Researcher: The target is a DUF192 domain-containing protein: MFRRSVPDGYALVFPFDGADTQWLHMLFVPFAIDALWLVDGEVRKRKRLAPFVGLGRGRADTVVELPAGAADGVSVGDEVRLVE

The starting antibody Fv, with its heavy (HC) and light (LC) chains each numbered sequentially, is: VH: QVQLQESGPGLVKPSETLSLTCTVSGGSMNYLYILWGWIRQPPGKGLEWIGSISSSGLAMYNPSLKSRVTISVDTSKNQFSLKMNSMTAADTAVYYCARIYLYRSPSSGGHHDLYFDYWGQGTLVTVSS VL: QSALTQPPSVSGAPGQRVAISCTGSSASIRGDYPVHWYQQLPRTAPKLLIYGSNKRPSGVPDRFSGSQSGTSASLVITGLQPEDEADYFCQSADVIRGRLVFGTGTKVTVL

This is the structural model for those sequences.
Amino acid sequence: MFRRSVPDGYALVFPFDGADTQWLHMLFVPFAIDALWLVDGEVRKRKRLAPFVGLGRGRADTVVELPAGAADGVSVGDEVRLVE
Amino acid sequence: QVQLQESGPGLVKPSETLSLTCTVSGGSMNYLYILWGWIRQPPGKGLEWIGSISSSGLAMYNPSLKSRVTISVDTSKNQFSLKMNSMTAADTAVYYCARIYLYRSPSSGGHHDLYFDYWGQGTLVTVSS
Amino acid sequence: QSALTQPPSVSGAPGQRVAISCTGSSASIRGDYPVHWYQQLPRTAPKLLIYGSNKRPSGVPDRFSGSQSGTSASLVITGLQPEDEADYFCQSADVIRGRLVFGTGTKVTVL
């Protein structure tokens, strides 16, 4: 299991009430991102979303959006924590 | 604090190309959640979004203007620019550059919201023969 | 092209309440997009007044408030003052057409 810290202001973090299927789209977003779908801090999915047309879904109670490349060392099953 | 300043010619002849530069000071352009945009306002009229660009250089344009607009960025100079071809009298307007903040609300179902949090002073561009 | 529709003008006496509506088809997408508001004083650039439907940036007086329900948003000015005489624009995303859109604008006159 791999733990990773993300600086405040480096990512968008979207907490949800309970785990469910969460969709991300890239309309109006003119850059690529790395997206992580988390359940209880554990990575369930990682996907690079292309500018404008990227689309992804996964089960999550938290979704994290990072700059493209920032999640290259992150695997499904890793534990991710946000630090201030 | 971030400040934006437009520069470029105030007078353009019909059919010519408008070229404007926005210089960003008091901050970096290299943030994931910040875009840079151009908006115009004909005298006495409303606001029209022209387009936006990320620090990575990918742009999004108002579909009504897309065929004749190019926006570019040079982060090493803290600048971004607007080029608009085939100018006509209808393009006479005050042109603003602005910073766009990507805002996500949990109530928006994971969509990115975009609003203009800092504006330049604007520059009047007149298209006249 | 459909814009966010606002009344062309509203007026009120000093101390009174005025409300500006903003309506448009862009808010018909599931999970309504927030509406943002800008104040434009004469001969100046627009200034962000309300973001995220109802949040005030630092420095904006609490007599300005925003709300949003369904396909409509409202900007309310209470305790109207002479310096509030300006043009006001709403703004949101038009997801169907893939663009950012401003409302048609409302001139507020203080009597």

Modeller: All structures and binding effects here are predictions from modelled interfaces, not measurements.

Researcher: What is the net effect of HC Y33V/L58E on binding?

Modeller: A predicted net loss. HC Tyr33 lies against target Ala11 and Leu12, and HC Leu58 against target Pro30 and Pro51. The variant cannot be placed reliably, but losing a ring and putting a charge beside nonpolar residues could each hurt. The starting design remains the template, our best so far.

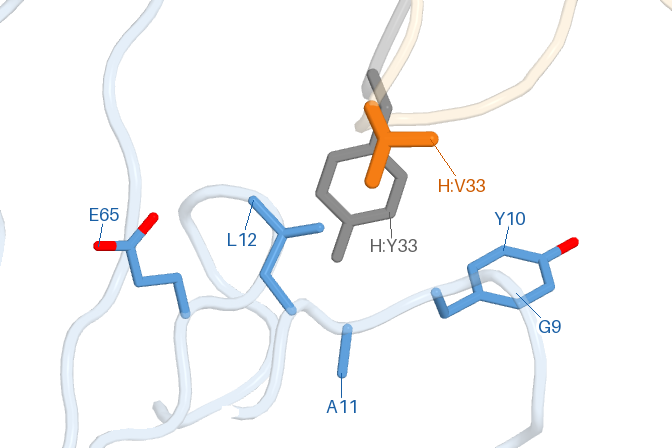
HC Y33V near target Ala11 and Leu12, with the old side chain gray, the new one orange and target residues blue. Throughout, dashed lines are the polar contacts of just the one model drawn; the text follows the consensus of the predictions, so the two can differ.

Researcher: How does HC Y33F/L35Y affect complex formation?

Modeller: It is predicted to be disfavoured, so the template stays. Again, no dependable pose emerges. HC Leu35 rests on target Pro30 and Phe31, where tyrosine may be too bulky, though I cannot separate the two changes.

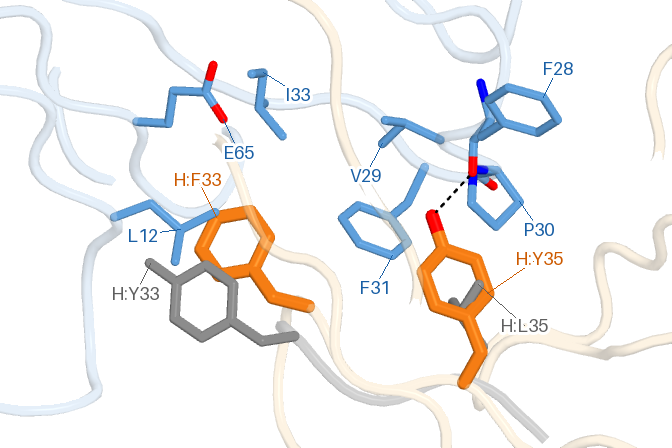
HC Y33F/L35Y with target Leu12, Pro30 and Phe31.

Researcher: Does HC L32T/Y33F improve, impair or maintain binding?

Modeller: It is predicted to improve it, and becomes the template. HC Thr32 keeps leucine's contacts with target Phe31 and Pro67 but gives up Leu66. HC Phe33 reaches beyond target Ala11 and Leu12 to Tyr10, Phe31, Ile33, Glu65 and Leu66. Without the hydroxyl, the ring plausibly settles better into this largely hydrophobic pocket, perhaps helped by its smaller neighbour. That also casts suspicion on HC Tyr35 in the previous step.

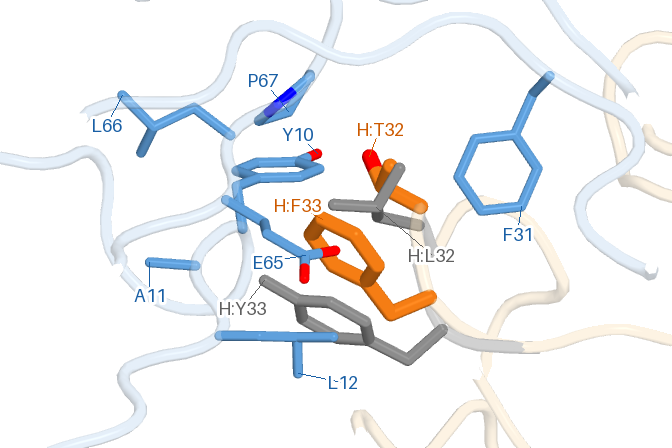
HC L32T/Y33F among target Leu12, Phe31, Leu66 and Pro67.

Researcher: Is HC Y31M/LC R30G a stronger or weaker binder than the template?

Modeller: A weaker one in the model, so it is dropped. Neither position holds a steady target contact before or after. HC Arg104 loses a hydrogen bond to the target Trp23 backbone, and HC His112 leaves target Leu24, so the effect may be indirect.

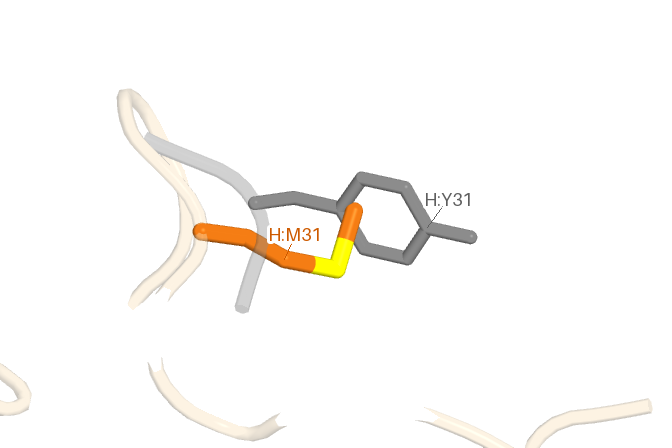
HC Y31M, with no target residue near enough to draw.

Researcher: Does HC H111G/LC L100R raise, lower or preserve binding?

Modeller: The prediction is that it raises it, and both changes join the template. HC His111 leans on target His25, whereas glycine hydrogen-bonds to it through the backbone, perhaps because this CDR-H3 loop can now approach more closely. LC Arg100 only grazes target Phe28, which leucine sat against. Elsewhere, HC Tyr31 picks up target Tyr10, while HC Arg104 gains target Phe16 and loses its salt bridge to Glu65. Neither change can take sole credit.

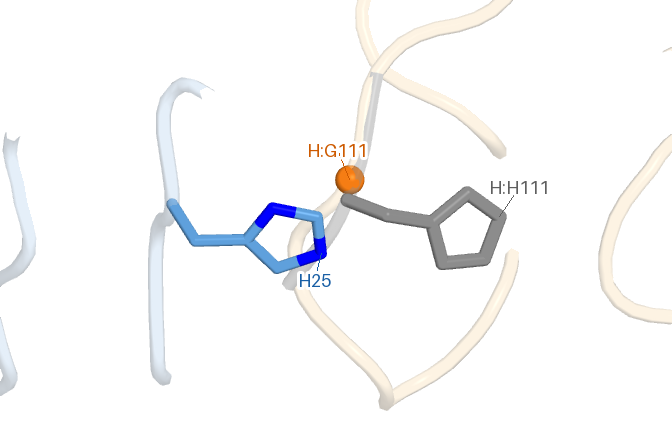
HC H111G beside target His25.

Researcher: What is the expected affinity change for HC Y31R/G109A/G110M?

Modeller: A large predicted decrease, so we keep the template. HC Tyr31 covers target Gly9 and Tyr10, but arginine only brushes Gly9. HC Ala109 loses glycine's faint contacts with target Trp23 and His25. HC Met110 keeps the backbone bond to target His25 and adds contact with Trp23, yet HC Arg104 loses its bond to Trp23. The loop may need its glycines' flexibility.

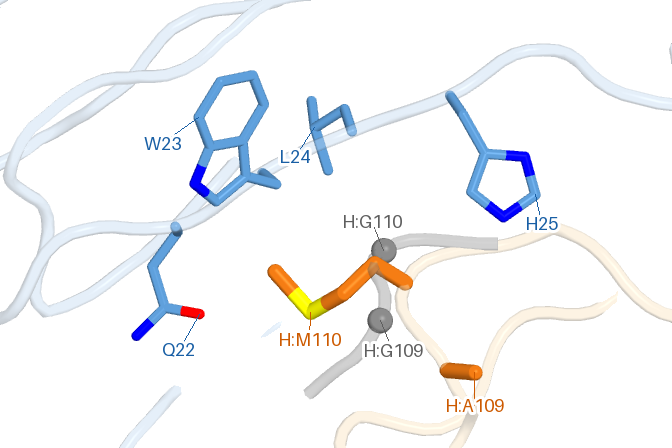
HC G109A/G110M alongside target Trp23 and His25.

Researcher: What is the net effect of HC Y31L/L102Y/LC Y33F?

Modeller: A large net loss in predicted binding, and the template stands. HC Leu31 no longer holds target Gly9 or Tyr10. HC Tyr102 retains leucine's contacts with target Val29 and Phe31, adding Leu12 and a hydrogen bond to Glu65. However, HC Phe33 slips off target Ala11 and HC Ser54 off Phe31, suggesting that the added bulk displaces neighbours. LC position 33 skims target His25 either way.

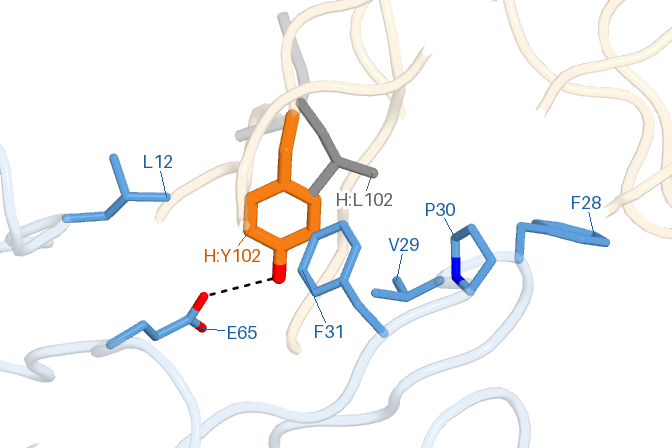
HC L102Y among target Leu12, Val29, Phe31 and Glu65.

Researcher: What does HC P106S/H112K do to complex formation?

Modeller: It is predicted to be strongly disfavoured, and neither change is kept. HC Pro106 contacts target Phe14. HC His112 nestles against target Leu24 and Val29 and hydrogen-bonds to Glu65 and the His25 backbone. The variant has no trustworthy pose, but lysine probably cannot reproduce that ring's paired bonds, and serine may loosen the loop.

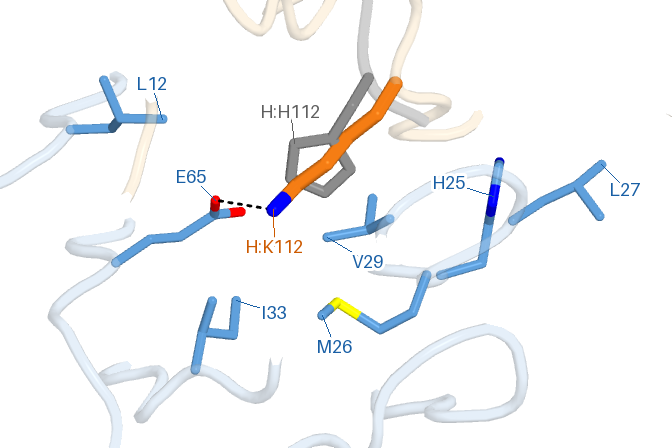
HC H112K near target His25, Val29 and Glu65.

Researcher: How would you estimate binding for HC Y101N/S105N?

Modeller: Likely impaired, by prediction, so the template is unchanged. HC Tyr101 and Ser105 lightly touch target Leu12 and Phe14, respectively, and neither asparagine holds a contact. HC Arg104 regains its salt bridge to target Glu65, but contacts with target Tyr10, Phe16 and Leu24 disappear. These positions may help shape the loop.

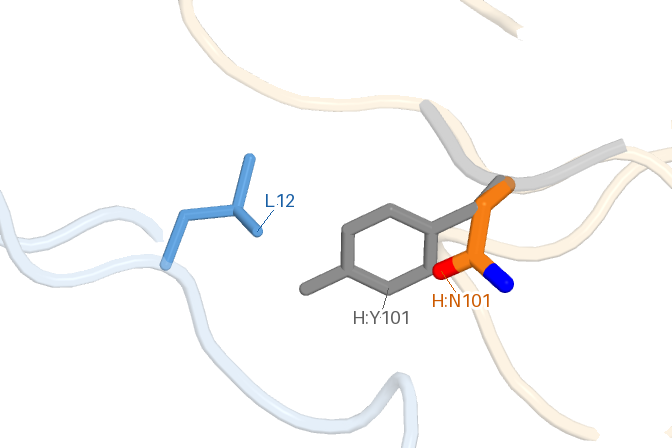
HC Y101N near target Leu12.

Researcher: Is HC S54Q/LC V95R stronger or weaker?

Modeller: A much weaker binder in the model, and it is set aside. HC Ser54 fits against target Pro30 and Phe31, hydrogen-bonding to the Pro30 backbone, while LC Val95 meets target Phe28. The variant's placement is uncertain, but glutamine may be too long for that bond, and arginine may make a poorer nonpolar partner.

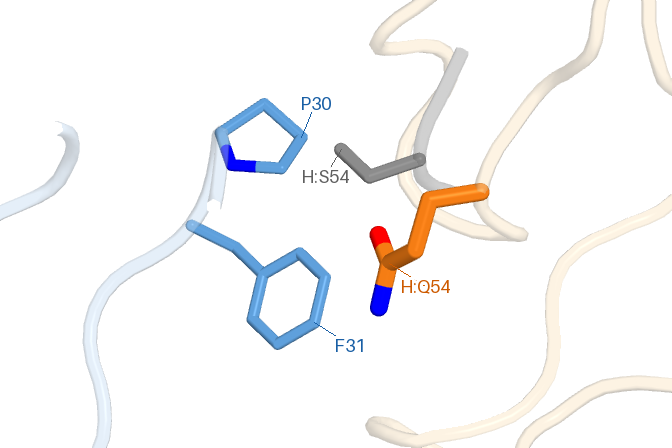
HC S54Q beside target Pro30 and Phe31.

Researcher: Which way does HC L35I/P106I move binding?

Modeller: It sharply lowers predicted binding, so we retain the template. HC Ile35 meets target Pro30 and Phe31 just as leucine does. HC Ile106 trades proline's contact with target Phe14 for glancing ones with Pro15 and Phe16, and HC Arg104 and His112 lose target Phe16 and Leu24, respectively. I suspect an altered loop shape, although branching at position 35 could also matter.

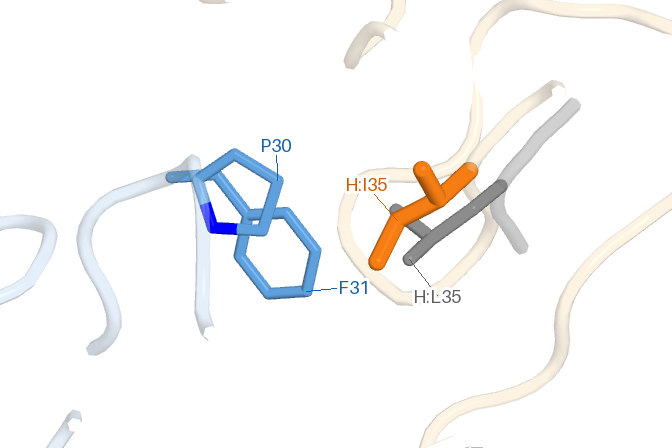
HC L35I against target Pro30 and Phe31.

Researcher: What affinity change do you expect for HC M60V/L102V/Y103F?

Modeller: A predicted increase, making this the template. HC Val60 keeps methionine's contacts with target Pro30 and Phe52 but drops Phe28. HC Val102 keeps target Phe31 and drops Val29. HC Phe103, like tyrosine, just reaches target Leu12. HC Tyr31 also leaves target Tyr10, and HC Pro106 leaves Phe14. The contacts do not explain the gain, though smaller side chains might ease crowding.

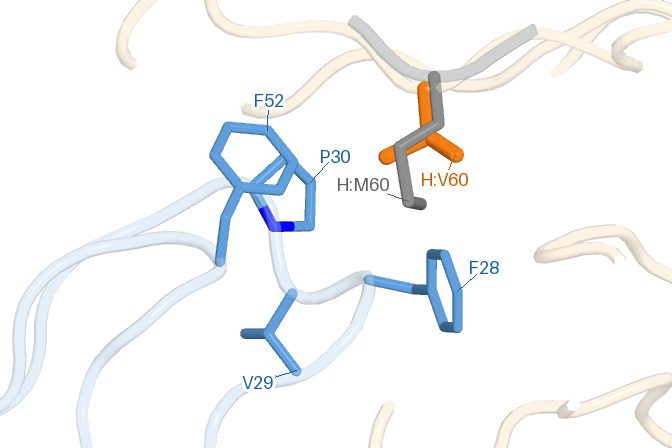
HC M60V near target Phe28, Pro30 and Phe52.

Researcher: What is the net effect of HC Y31M/V60M/LC R30G?

Modeller: A net loss in modelled binding, so the template holds. HC Met60 regains target Phe28 at the expense of Pro30, HC Met31 loses target Gly9, and LC position 30 still has no steady contact. The changes at 31 and 30 already fared worse together, so this says little about methionine versus valine at 60.

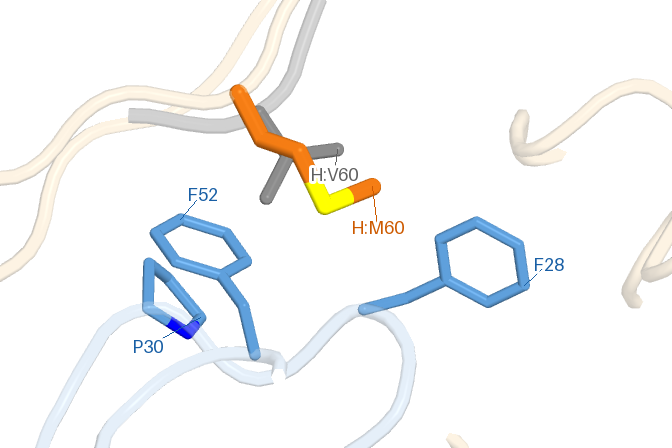
HC V60M with target Phe28, Pro30 and Phe52.

Researcher: How does complex formation respond to HC F33W/F103M?

Modeller: It is predicted to be strongly disfavoured, and both changes are discarded. HC Phe33 fills its pocket and shares a backbone hydrogen bond with target Gly9. Tryptophan bonds to the target Tyr10 backbone instead and loses the packing along Gly9, Tyr10 and Ala11, suggesting that it is too large. HC Met103 also gives up the light touch on target Leu12.

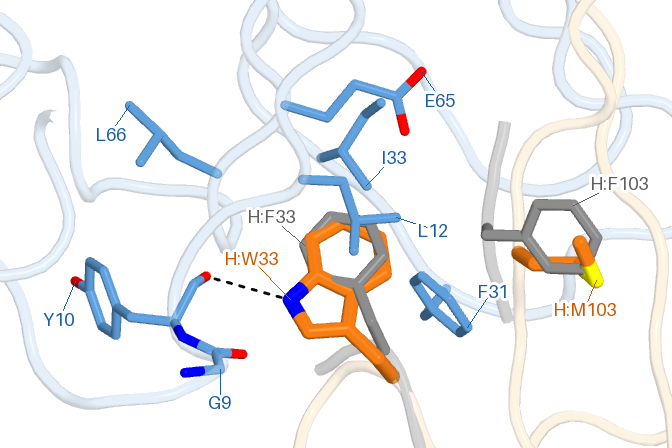
HC F33W/F103M around target Gly9, Tyr10, Leu12 and Phe31.

Researcher: Does HC Y31N/G109T/G110R improve, impair or maintain binding?

Modeller: It is predicted to impair it, leaving the template in place. HC Asn31 loses target Gly9. HC Gly109 and Gly110 both hydrogen-bond to target His25 through their backbones, whereas threonine and arginine merely brush it. HC Arg104 gains a bond to that residue's backbone, apparently without making up the difference.

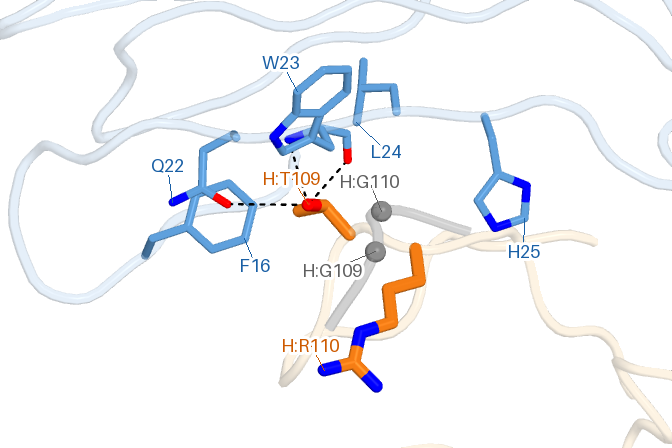
HC G109T/G110R near target Trp23 and His25, with the old binder laid onto the new pose.

Researcher: Which design comes out best?

Modeller: The one carrying HC L32T/Y33F/M60V/L102V/Y103F/H111G/LC L100R. It has a confidently modelled interface and is predicted to bind far better than the start: VH: QVQLQESGPGLVKPSETLSLTCTVSGGSMNYTFILWGWIRQPPGKGLEWIGSISSSGLAVYNPSLKSRVTISVDTSKNQFSLKMNSMTAADTAVYYCARIYVFRSPSSGGGHDLYFDYWGQGTLVTVSS VL: QSALTQPPSVSGAPGQRVAISCTGSSASIRGDYPVHWYQQLPRTAPKLLIYGSNKRPSGVPDRFSGSQSGTSASLVITGLQPEDEADYFCQSADVIRGRRVFGTGTKVTVL

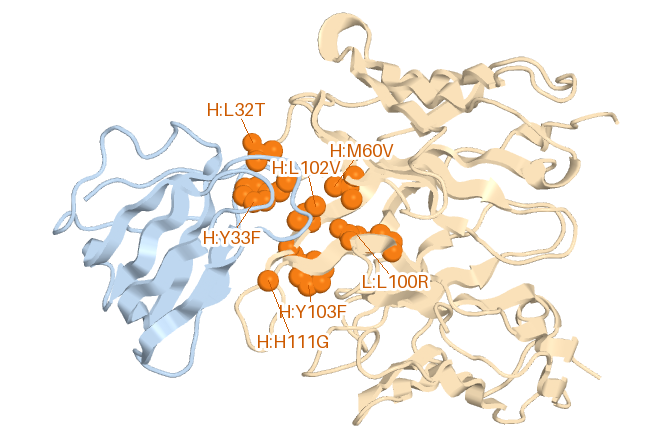
The whole final complex, with the target pale blue, the binder pale orange and side chains that differ from the start as orange spheres.

Researcher: What does this target want from a binder?

Modeller: The predictions favour phenylalanine at HC 33, beside Thr32, filling the pocket around target Leu12, Phe31, Ile33 and Leu66. Around target Pro30, Phe31 and Phe52, they favour modest nonpolar side chains, namely HC Leu35, Leu58, Val60 and Val102, with the small HC Ser54 bonding to the target backbone. In CDR-H3, they favour glycines at 109 to 111 for backbone bonds to target His25, and Arg104 and His112 to engage target Glu65.

They weigh against valine or tryptophan at HC 33, bulky residues at 35, 54 or 102, charge at 58, and replacing HC Tyr31, Pro106, Gly109, Gly110 or His112. Every step combines changes, so these preferences are inferences, and added contacts alone do not guarantee better predicted binding.